# Mutations in a minibinder against an Aspergillus thioesterase domain-containing protein

The target is a thioesterase domain-containing protein from Aspergillus, and the sequence used here may cover only one domain. The site consists of a helical region near the start of the chain, together with several loops and adjoining strands. The binder is a 63-residue minibinder. All structures and binding outcomes described here are computed, and none is measured.

Target sequence: MSRQEHLIDFDPYPWCRQVISSPAWRPLTTRSTSTNRLFTETLWTDVTIRAHASFYKPPTAAPPTKTGGEVRLLVSLGAGLDGHPGYCHGGMLALIFDDTIHELVEMELKEAAVTATLNVSYRRPVATPAVVLCRVWSDKEPVGRKWVVRATIEDGFGGVFAECESLVVKRRKEGL

Starting binder sequence: MKLIVEIFKTKKGKYVTRAYEEDAPKKGSSAALFFKNKKELKEYLKRLKKFYPDYEIIERIKK

Predicted complex (target, then binder):
């Protein structure tokens, strides 16, 4: 049984509704129980990750107006994710970053890749419960097998809880 | 459309906000945002008004 009943957690927020209703933002189904059990099963409960929905906006036209692609994750966080009482564990924010970065990687690289570094800067505590926005993008093209990806976790109104810069590396193909 | 920004001042001189639409179908898990000082809060409010020009921003000071 899915956790569909908590999707209403997003309804109060114009920045959630804007992404959900916009044709510019394509809903993603990249998370599945068979490929991402931690995010879609273990941590998806009434009191942990209550709801999540990811969207992708593809890169736009060539220069001078070119923009890179972006992933937006809407996520509802319950007190079951607390580290210090009342506040989402900082390691949980890192998990959200790493998982969401790999959604952008899947959409844009279309190759197997792994996280080489995940550099998180914690700016403000996330008091639970909270609905937050994770944004993932890159300002740079891949160089060889390496790609620098950036992310934020925000209140949806421009307030920043945390920032991340990650180095992702494409895996070499093997004879599988 | 009206966007409510509740502002709480802590004992240590910090500020906490919660922002939500007045007529939202469900008020719920609004993220609380903590500011070190009044300058940071003012910068956030200025940016909020700039990016949401179609909203009437209603600031509500709470104790």
């Amino acid at each position: 049984m899915s956790r569909q009943e908590h999707l209403i957690d997003f309804d109060p927020y114009p920045w959630c509704r804007q992404v959900i209703s916009s044709p510019a933002w394509r809903p993603l189904t990249t998370r599945s129980t068979s490929t991402n059990r931690l995010f879609t099963e273990t941590l998806w409960t009434d009191v942990t990750i209550r709801a999540h929905a990811s969207f992708y906006k593809p890169p736009t036209a060539a220069p001078p107006t070119k923009t890179g692609g972006e992933v937006r994750l809407l996520v509802s966080l319950g007190a079951g994710l607390d580290g210090h009482p009342g506040y989402c564990h900082g390691g949980m924010l890192a998990l959200i970053f790493d998982d969401t970065i790999h959604e952008l990687v899947e959409m844009e690289l279309k190759e197997a890749a792994v996280t080489a570094t995940l550099n998180v800067s914690y700016r403000r505590p996330v008091a639970t419960p909270a609905v937050v926005l994770c944004r993932v993008w890159s300002d740079k093209e891949p160089v060889g097998r390496k790609w620098v990806v950036r992310a934020t976790i925000e209140d949806g109104f421009g307030g920043v809880f945390a920032e991340c810069e990650s180095l992702v590396v494409k895996r070499r193909k093997e004879g599988l | 459309m009206k966007l409510i920004v509740e502002i709480f001042k802590t004992k240590k001189g910090k500020y906490v906000t919660r922002a939500y639409e007045e007529d939202a179908p469900k008020k719920g898990s609004s993220a609380a945002l903590f500011f070190k000082n009044k300058k940071e809060l003012k910068e956030y409010l200025k940016r909020l008004k700039k990016f949401y020009p179609d909203y009437e921003i209603i600031e509500r000071i709470k104790k």

In the starting complex, binder residues L3, A19, Y44, L48 and Y52 gather around target F157. A binder loop containing S29 and S30 hydrogen bonds to target Y13 and V131, and the binder's third strand lies against target R124. Each step mutates the current lead, meaning the best design so far, which is initially the starting sequence.

## Step 1: E21D

In the model, E21D likely disfavors complex formation. Binder E21, on the second strand, rests against target P14 and forms a salt bridge with target R17. Aspartate keeps the charge but is one methylene shorter, and the variant has no reliable placement on the target. The shorter side chain may be unable to reach the arginine, and E21 is kept.

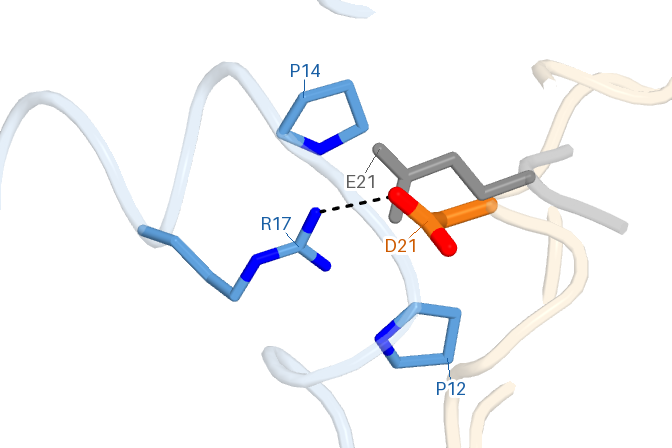
E21D near target P12, P14 and R17, with the old side chain in gray, the new one in orange and target residues in blue. Only one of the repeated predictions is pictured each time, with dashes for its possible hydrogen bonds; some don't hold up in repeat predictions, and the text doesn't count them.

## Step 2: L3Q

There is reason to expect that L3Q makes binding to the target much weaker. Binder L3, on the first strand, belongs to the cluster around target F157. With glutamine, the model finds no dependable bound arrangement. A polar amide is probably a poor substitute for leucine beside a nonpolar ring, and the mutation is dropped.

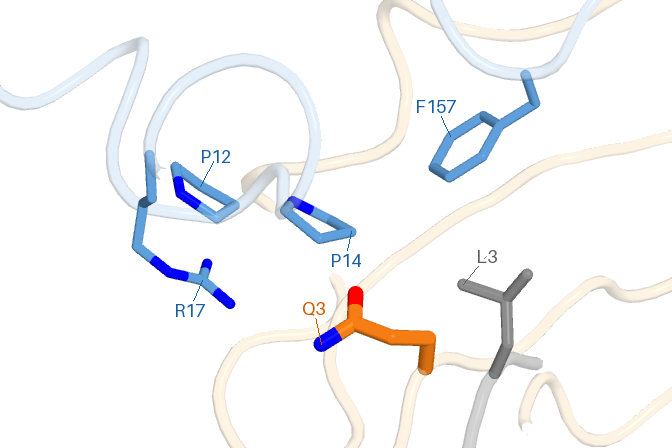
L3Q superimposed on the earlier design's pose, with target P12, P14, R17 and F157.

## Step 3: Y44F

The predicted effect of Y44F on binding is strongly negative. From the binder's helix, Y44 touches target F157 and G159 and hydrogen bonds to target D155. Phenylalanine lacks only the hydroxyl, yet the variant's position on the target becomes uncertain. This suggests that the bond to D155 is an important anchor that the ring alone cannot replace. Y44 stays.

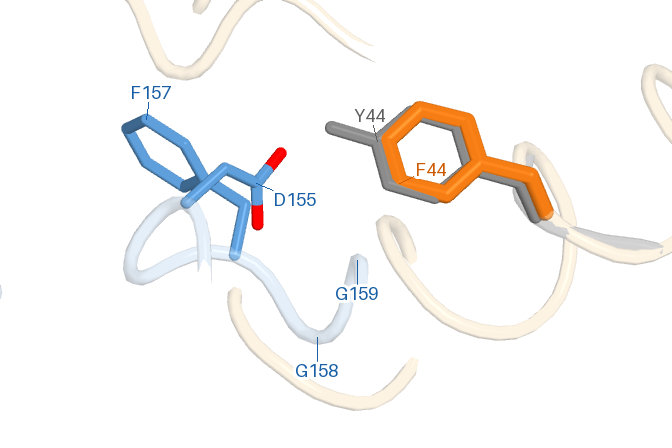
Y44F overlaid on the earlier pose, with target D155, F157, G158 and G159.

## Step 4: K26N+A32I+L33Q

K26N+A32I+L33Q is predicted to strongly disfavor complex formation. In the current lead, K26 has no persistent target contact, A32 only grazes the target, and L33 sits against target R124, G159 and F161. The variant cannot be placed reliably. Losing the leucine's nonpolar packing is a plausible cause, but the three mutations cannot be separated here, and none is carried forward.

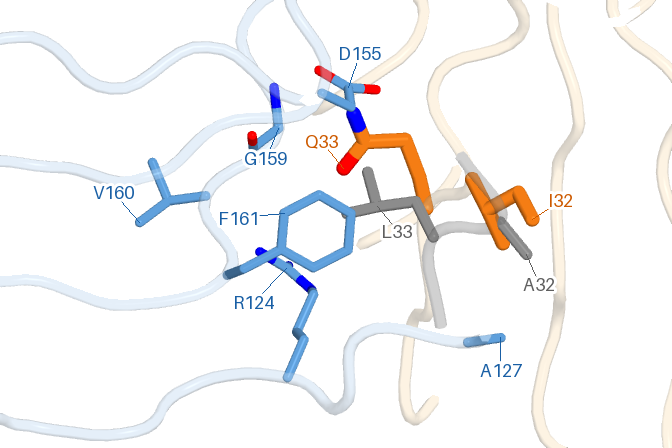
A32I and L33Q overlaid on the earlier pose, with target residues including R124, A127, G159 and F161.

## Step 5: E21W+A31G+Y52F

There is reason to expect that E21W+A31G+Y52F makes binding much weaker. Tryptophan removes the charge that pairs with target R17, glycine removes the methyl that meets target D155 and F161, and phenylalanine removes the hydroxyl that bonds to the backbone of target G156. No convincing complex emerges. Any of these losses could contribute, and the current lead is unchanged.

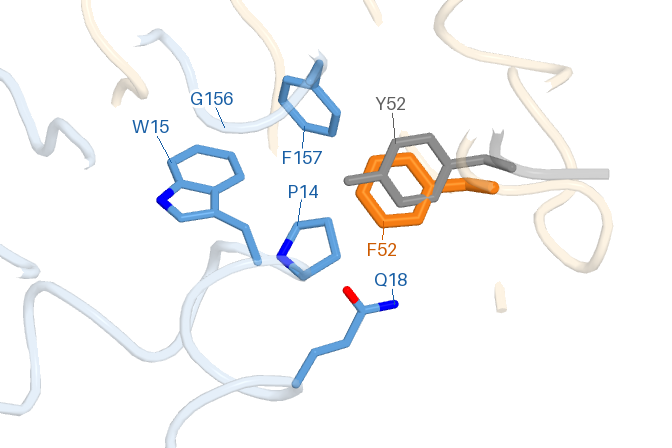
Y52F with target P14, W15, Q18, G156 and F157.

## Step 6: L33E

The computed effect of L33E on binding is strongly negative. The leucine's fit against target R124, G159 and F161 gives way to an unresolved interface. Although glutamate could in principle pair with the arginine, this patch appears to need a nonpolar partner, perhaps because burying a charge is costly. Here a mutation at binder position 33 is damaging on its own, and L33 is retained.

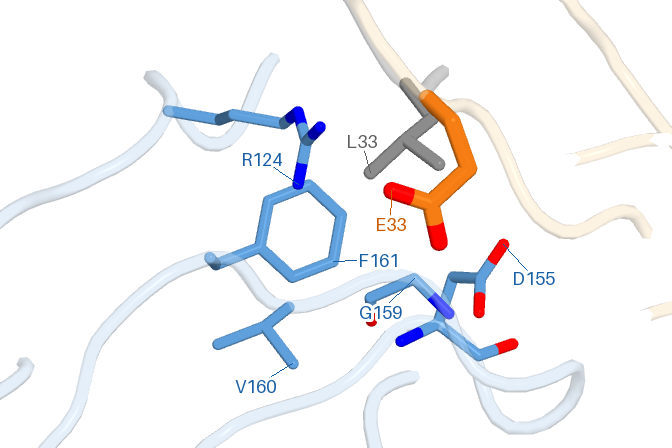
L33E overlaid on the earlier pose, with target R124, D155, G159, V160 and F161.

## Step 7: K26M+L33D+F35W

In the model, K26M+L33D+F35W likely disfavors complex formation by a wide margin. Binder L33 and F35 both lean on target R124 in the current lead, while K26 has no regular partner. The variant has no well-defined binding mode. An acid at position 33 recalls L33E and may suffice to explain the result, although the other mutations could contribute. All three are discarded.

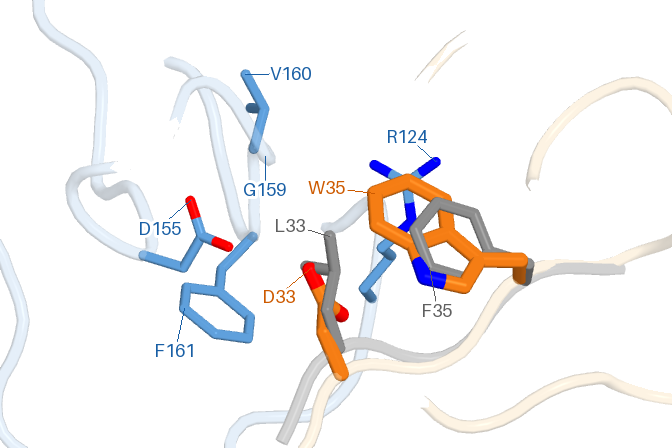
L33D and F35W overlaid on the earlier pose, with target residues including R124, G159 and F161.

## Step 8: E40Y

There is reason to expect that E40Y makes binding much weaker. E40, on the binder's helix, forms a salt bridge with target R124. Tyrosine is neutral and bulkier, and the variant does not settle into a trustworthy position. The loss of negative charge near the arginine, or the added bulk, may be responsible. E40 remains.

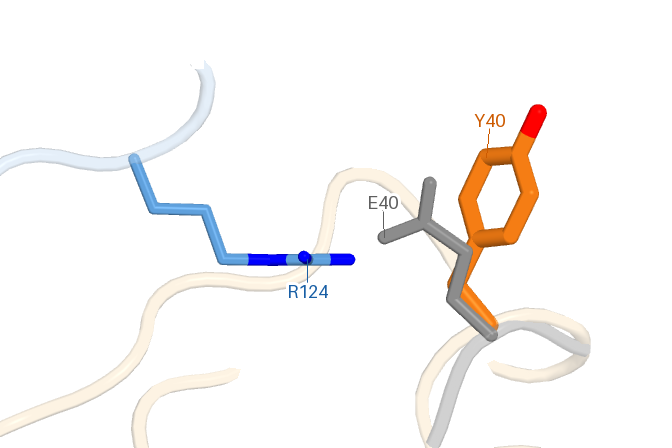
E40Y beside target R124.

## Step 9: S29G+S30A+K36D

The predicted effect of S29G+S30A+K36D on binding is strongly positive. Binder G29 preserves the backbone hydrogen bonds to target Y13 and V131 but gives up the serine's contact with target P129. A30 meets target Y13 as S30 does, through packing and a backbone hydrogen bond. Position 36 makes no lasting target contact before or after. Elsewhere, binder E21 gains contact with target P12, and binder Y44 loses contact with target G159.

These modest differences do not explain so large a gain, and no single mutation can be credited. The triple mutant becomes the current lead.

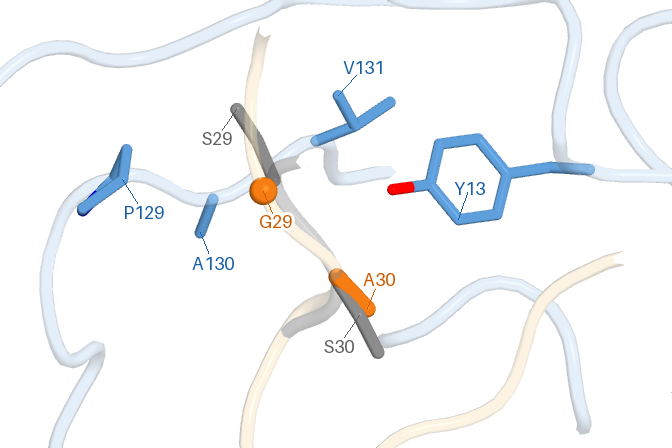
S29G and S30A with target Y13, P129, A130 and V131.

## Step 10: Y20S

Y20S is predicted to strongly disfavor complex formation. Binder Y20, on the second strand, lies against target Y13, whereas the serine variant has no reliable placement. Removing the large ring may leave a gap at the interface or deprive the binder's own fold of support. The current lead keeps Y20.

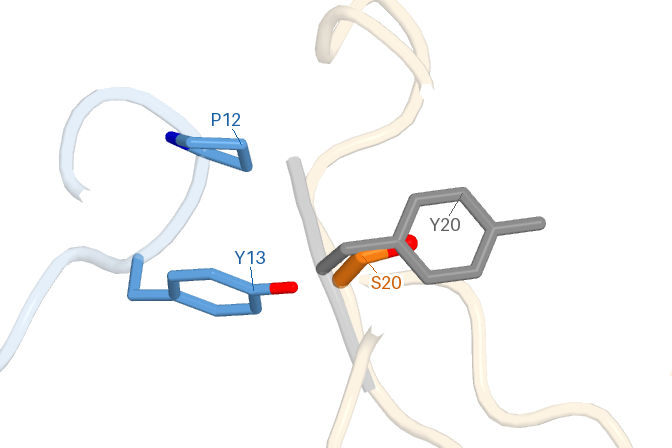
Y20S with target P12 and Y13.

## Step 11: E40R

There is reason to expect that E40R makes binding much weaker. In the current lead, E40 only brushes target R124, yet arginine at this position leaves the bound arrangement uncertain. Repulsion between the positive charges is plausible. Taken with E40Y, the result suggests that an acidic side chain of modest size suits this spot even without close contact. The mutation is not adopted.

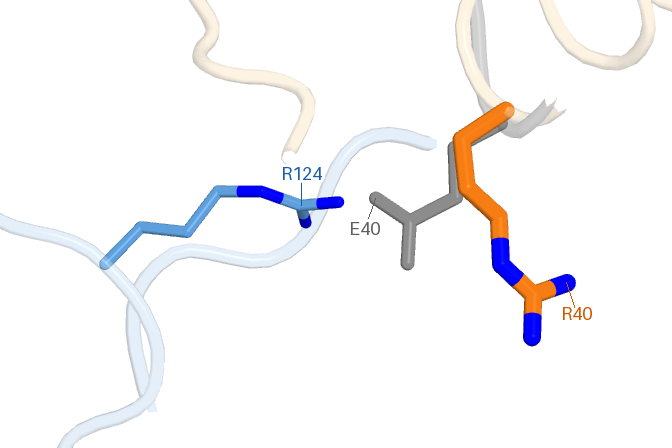
E40R overlaid on the earlier pose, beside target R124.

## Step 12: K27S

The modelled effect of K27S on binding is positive. In the binder's loop, K27 has no stable contact with the target, whereas S27 hydrogen bonds to target D9. A short hydroxyl side chain may be easier to hold against this carboxylate than a long, flexible lysine, despite the lysine's complementary charge. K27S joins the current lead.

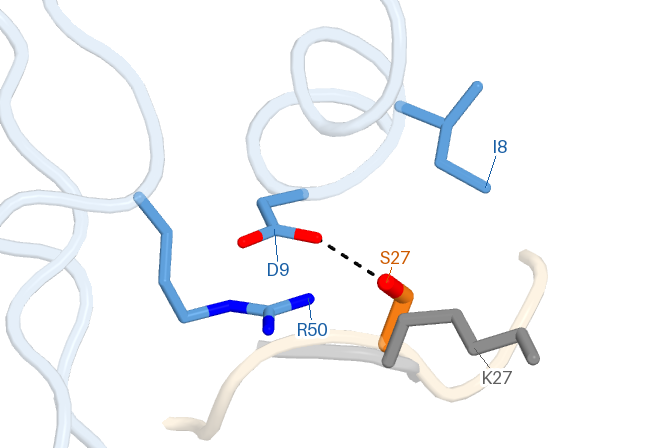
K27S with target I8, D9 and R50.

## Step 13: A19I

In the model, A19I likely favors complex formation. Both side chains reach target F157 from the binder's second strand, but isoleucine offers more nonpolar surface and probably fills the space beside the ring more completely. Binder Y44 loses its packing against target D155 while retaining the hydrogen bond. A19I is carried forward.

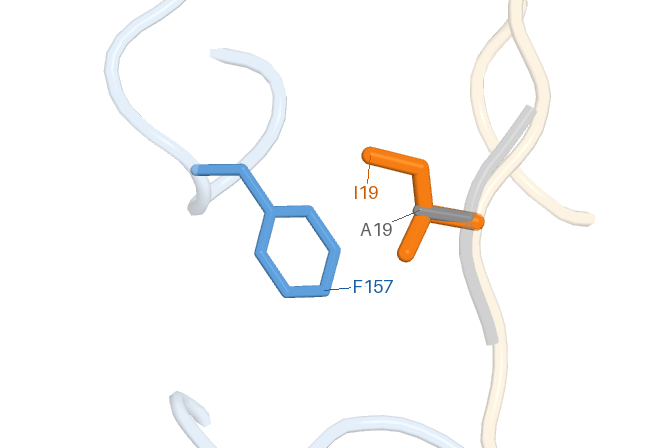
A19I beside target F157.

## Step 14: G29F

There is reason to expect that G29F makes binding neither appreciably stronger nor weaker. Binder F29 keeps the backbone hydrogen bonds to target Y13 and V131 and adds packing against target R50 and P129. Binder K26 now touches target I8 and D9 but also approaches the like charge of R50, while binder S27 and G28 lose their hydrogen bonds to D9. The gains and losses may cancel. G29 stays, although the position evidently has room for a large side chain.

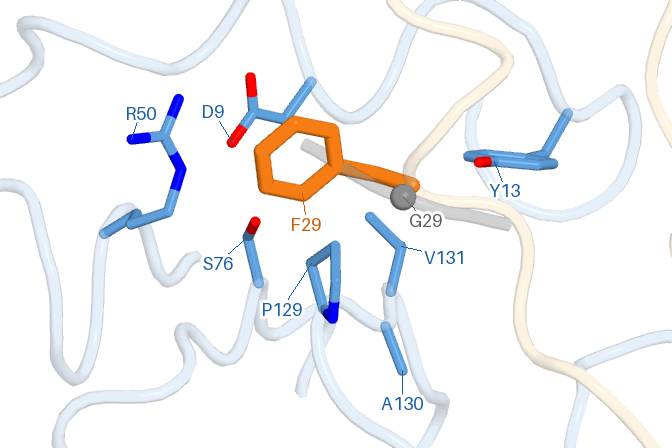
G29F with target residues including D9, Y13, R50, P129 and V131.

## Step 15: Y20F

The predicted effect of Y20F on binding is roughly neutral. In the current lead, Y20 makes only glancing contact with target P12 and Y13, and F20 settles against Y13. Set beside Y20S, this implies that the ring matters here and the hydroxyl is dispensable, in contrast to binder Y44. With no clear gain, Y20 is retained.

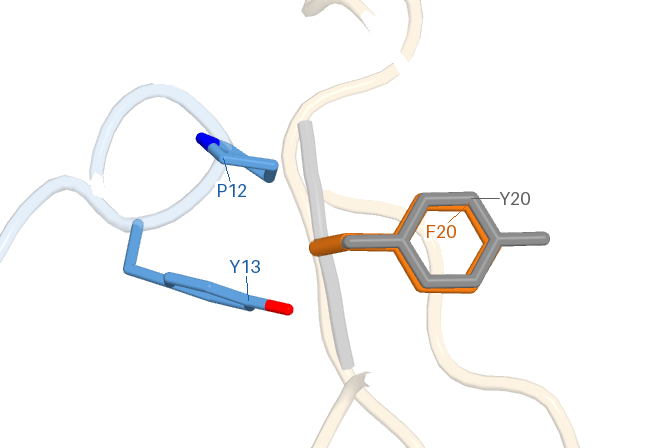
Y20F with target P12 and Y13.

## Step 16: A31F

A31F is predicted to strongly disfavor complex formation. The methyl of binder A31 tucks against target D155 and F161, and the phenylalanine variant yields no dependable complex. The space is probably too tight for an aromatic ring, and A31 is kept.

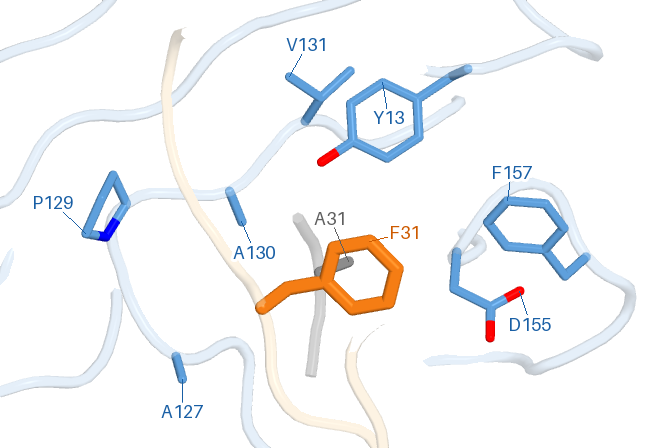
A31F with target residues including Y13, P129, D155 and F157.

## The resulting design

The best design overall is A19I+K27S+S29G+S30A+K36D. It is predicted to bind far better than the starting sequence, and its interface is modelled with confidence.

Final binder sequence: MKLIVEIFKTKKGKYVTRIYEEDAPKSGGAAALFFDNKKELKEYLKRLKKFYPDYEIIERIKK

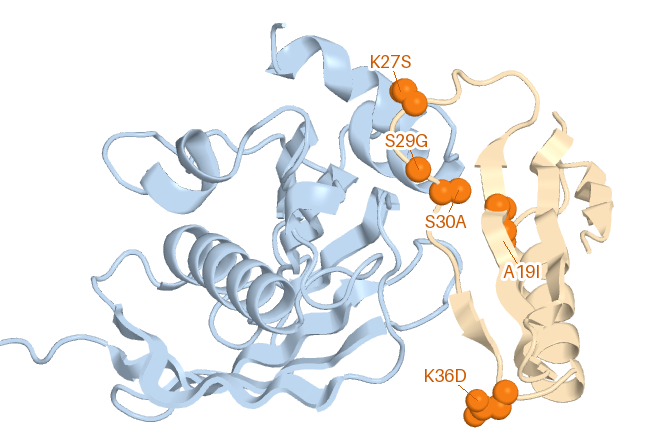
The whole final complex, with the target in pale blue, the binder in pale orange and side chains that differ from the start as orange spheres.

## What the target wants from a binder

The predictions favor a nonpolar enclosure for target F157, built from binder L3, I19, Y44, L48 and Y52. Isoleucine does better than alanine at position 19, and position 44 calls for a tyrosine that can hydrogen bond to target D155. Beside target F161, the preferred binder residues are a compact A31 and a hydrophobic L33, while binder F34 extends the interface to target Y87, R124 and P125.

In the binder's loop, the favored design uses S27 and the G28 backbone to bond to target D9, and backbone groups at positions 29 and 30 to hold target Y13, with position 29 also bonding to target V131. Glycine and phenylalanine serve about equally at 29, as do tyrosine and phenylalanine at 20. Glutamate is preferred at binder positions 21 and 40, near target R17 and R124 respectively.

The predictions argue against polar or acidic replacements for binder L3 and L33, a bulky ring at 31, a shortened acid at 21, tyrosine or arginine at 40, and removal of either the ring at 20 or the hydroxyl at 44.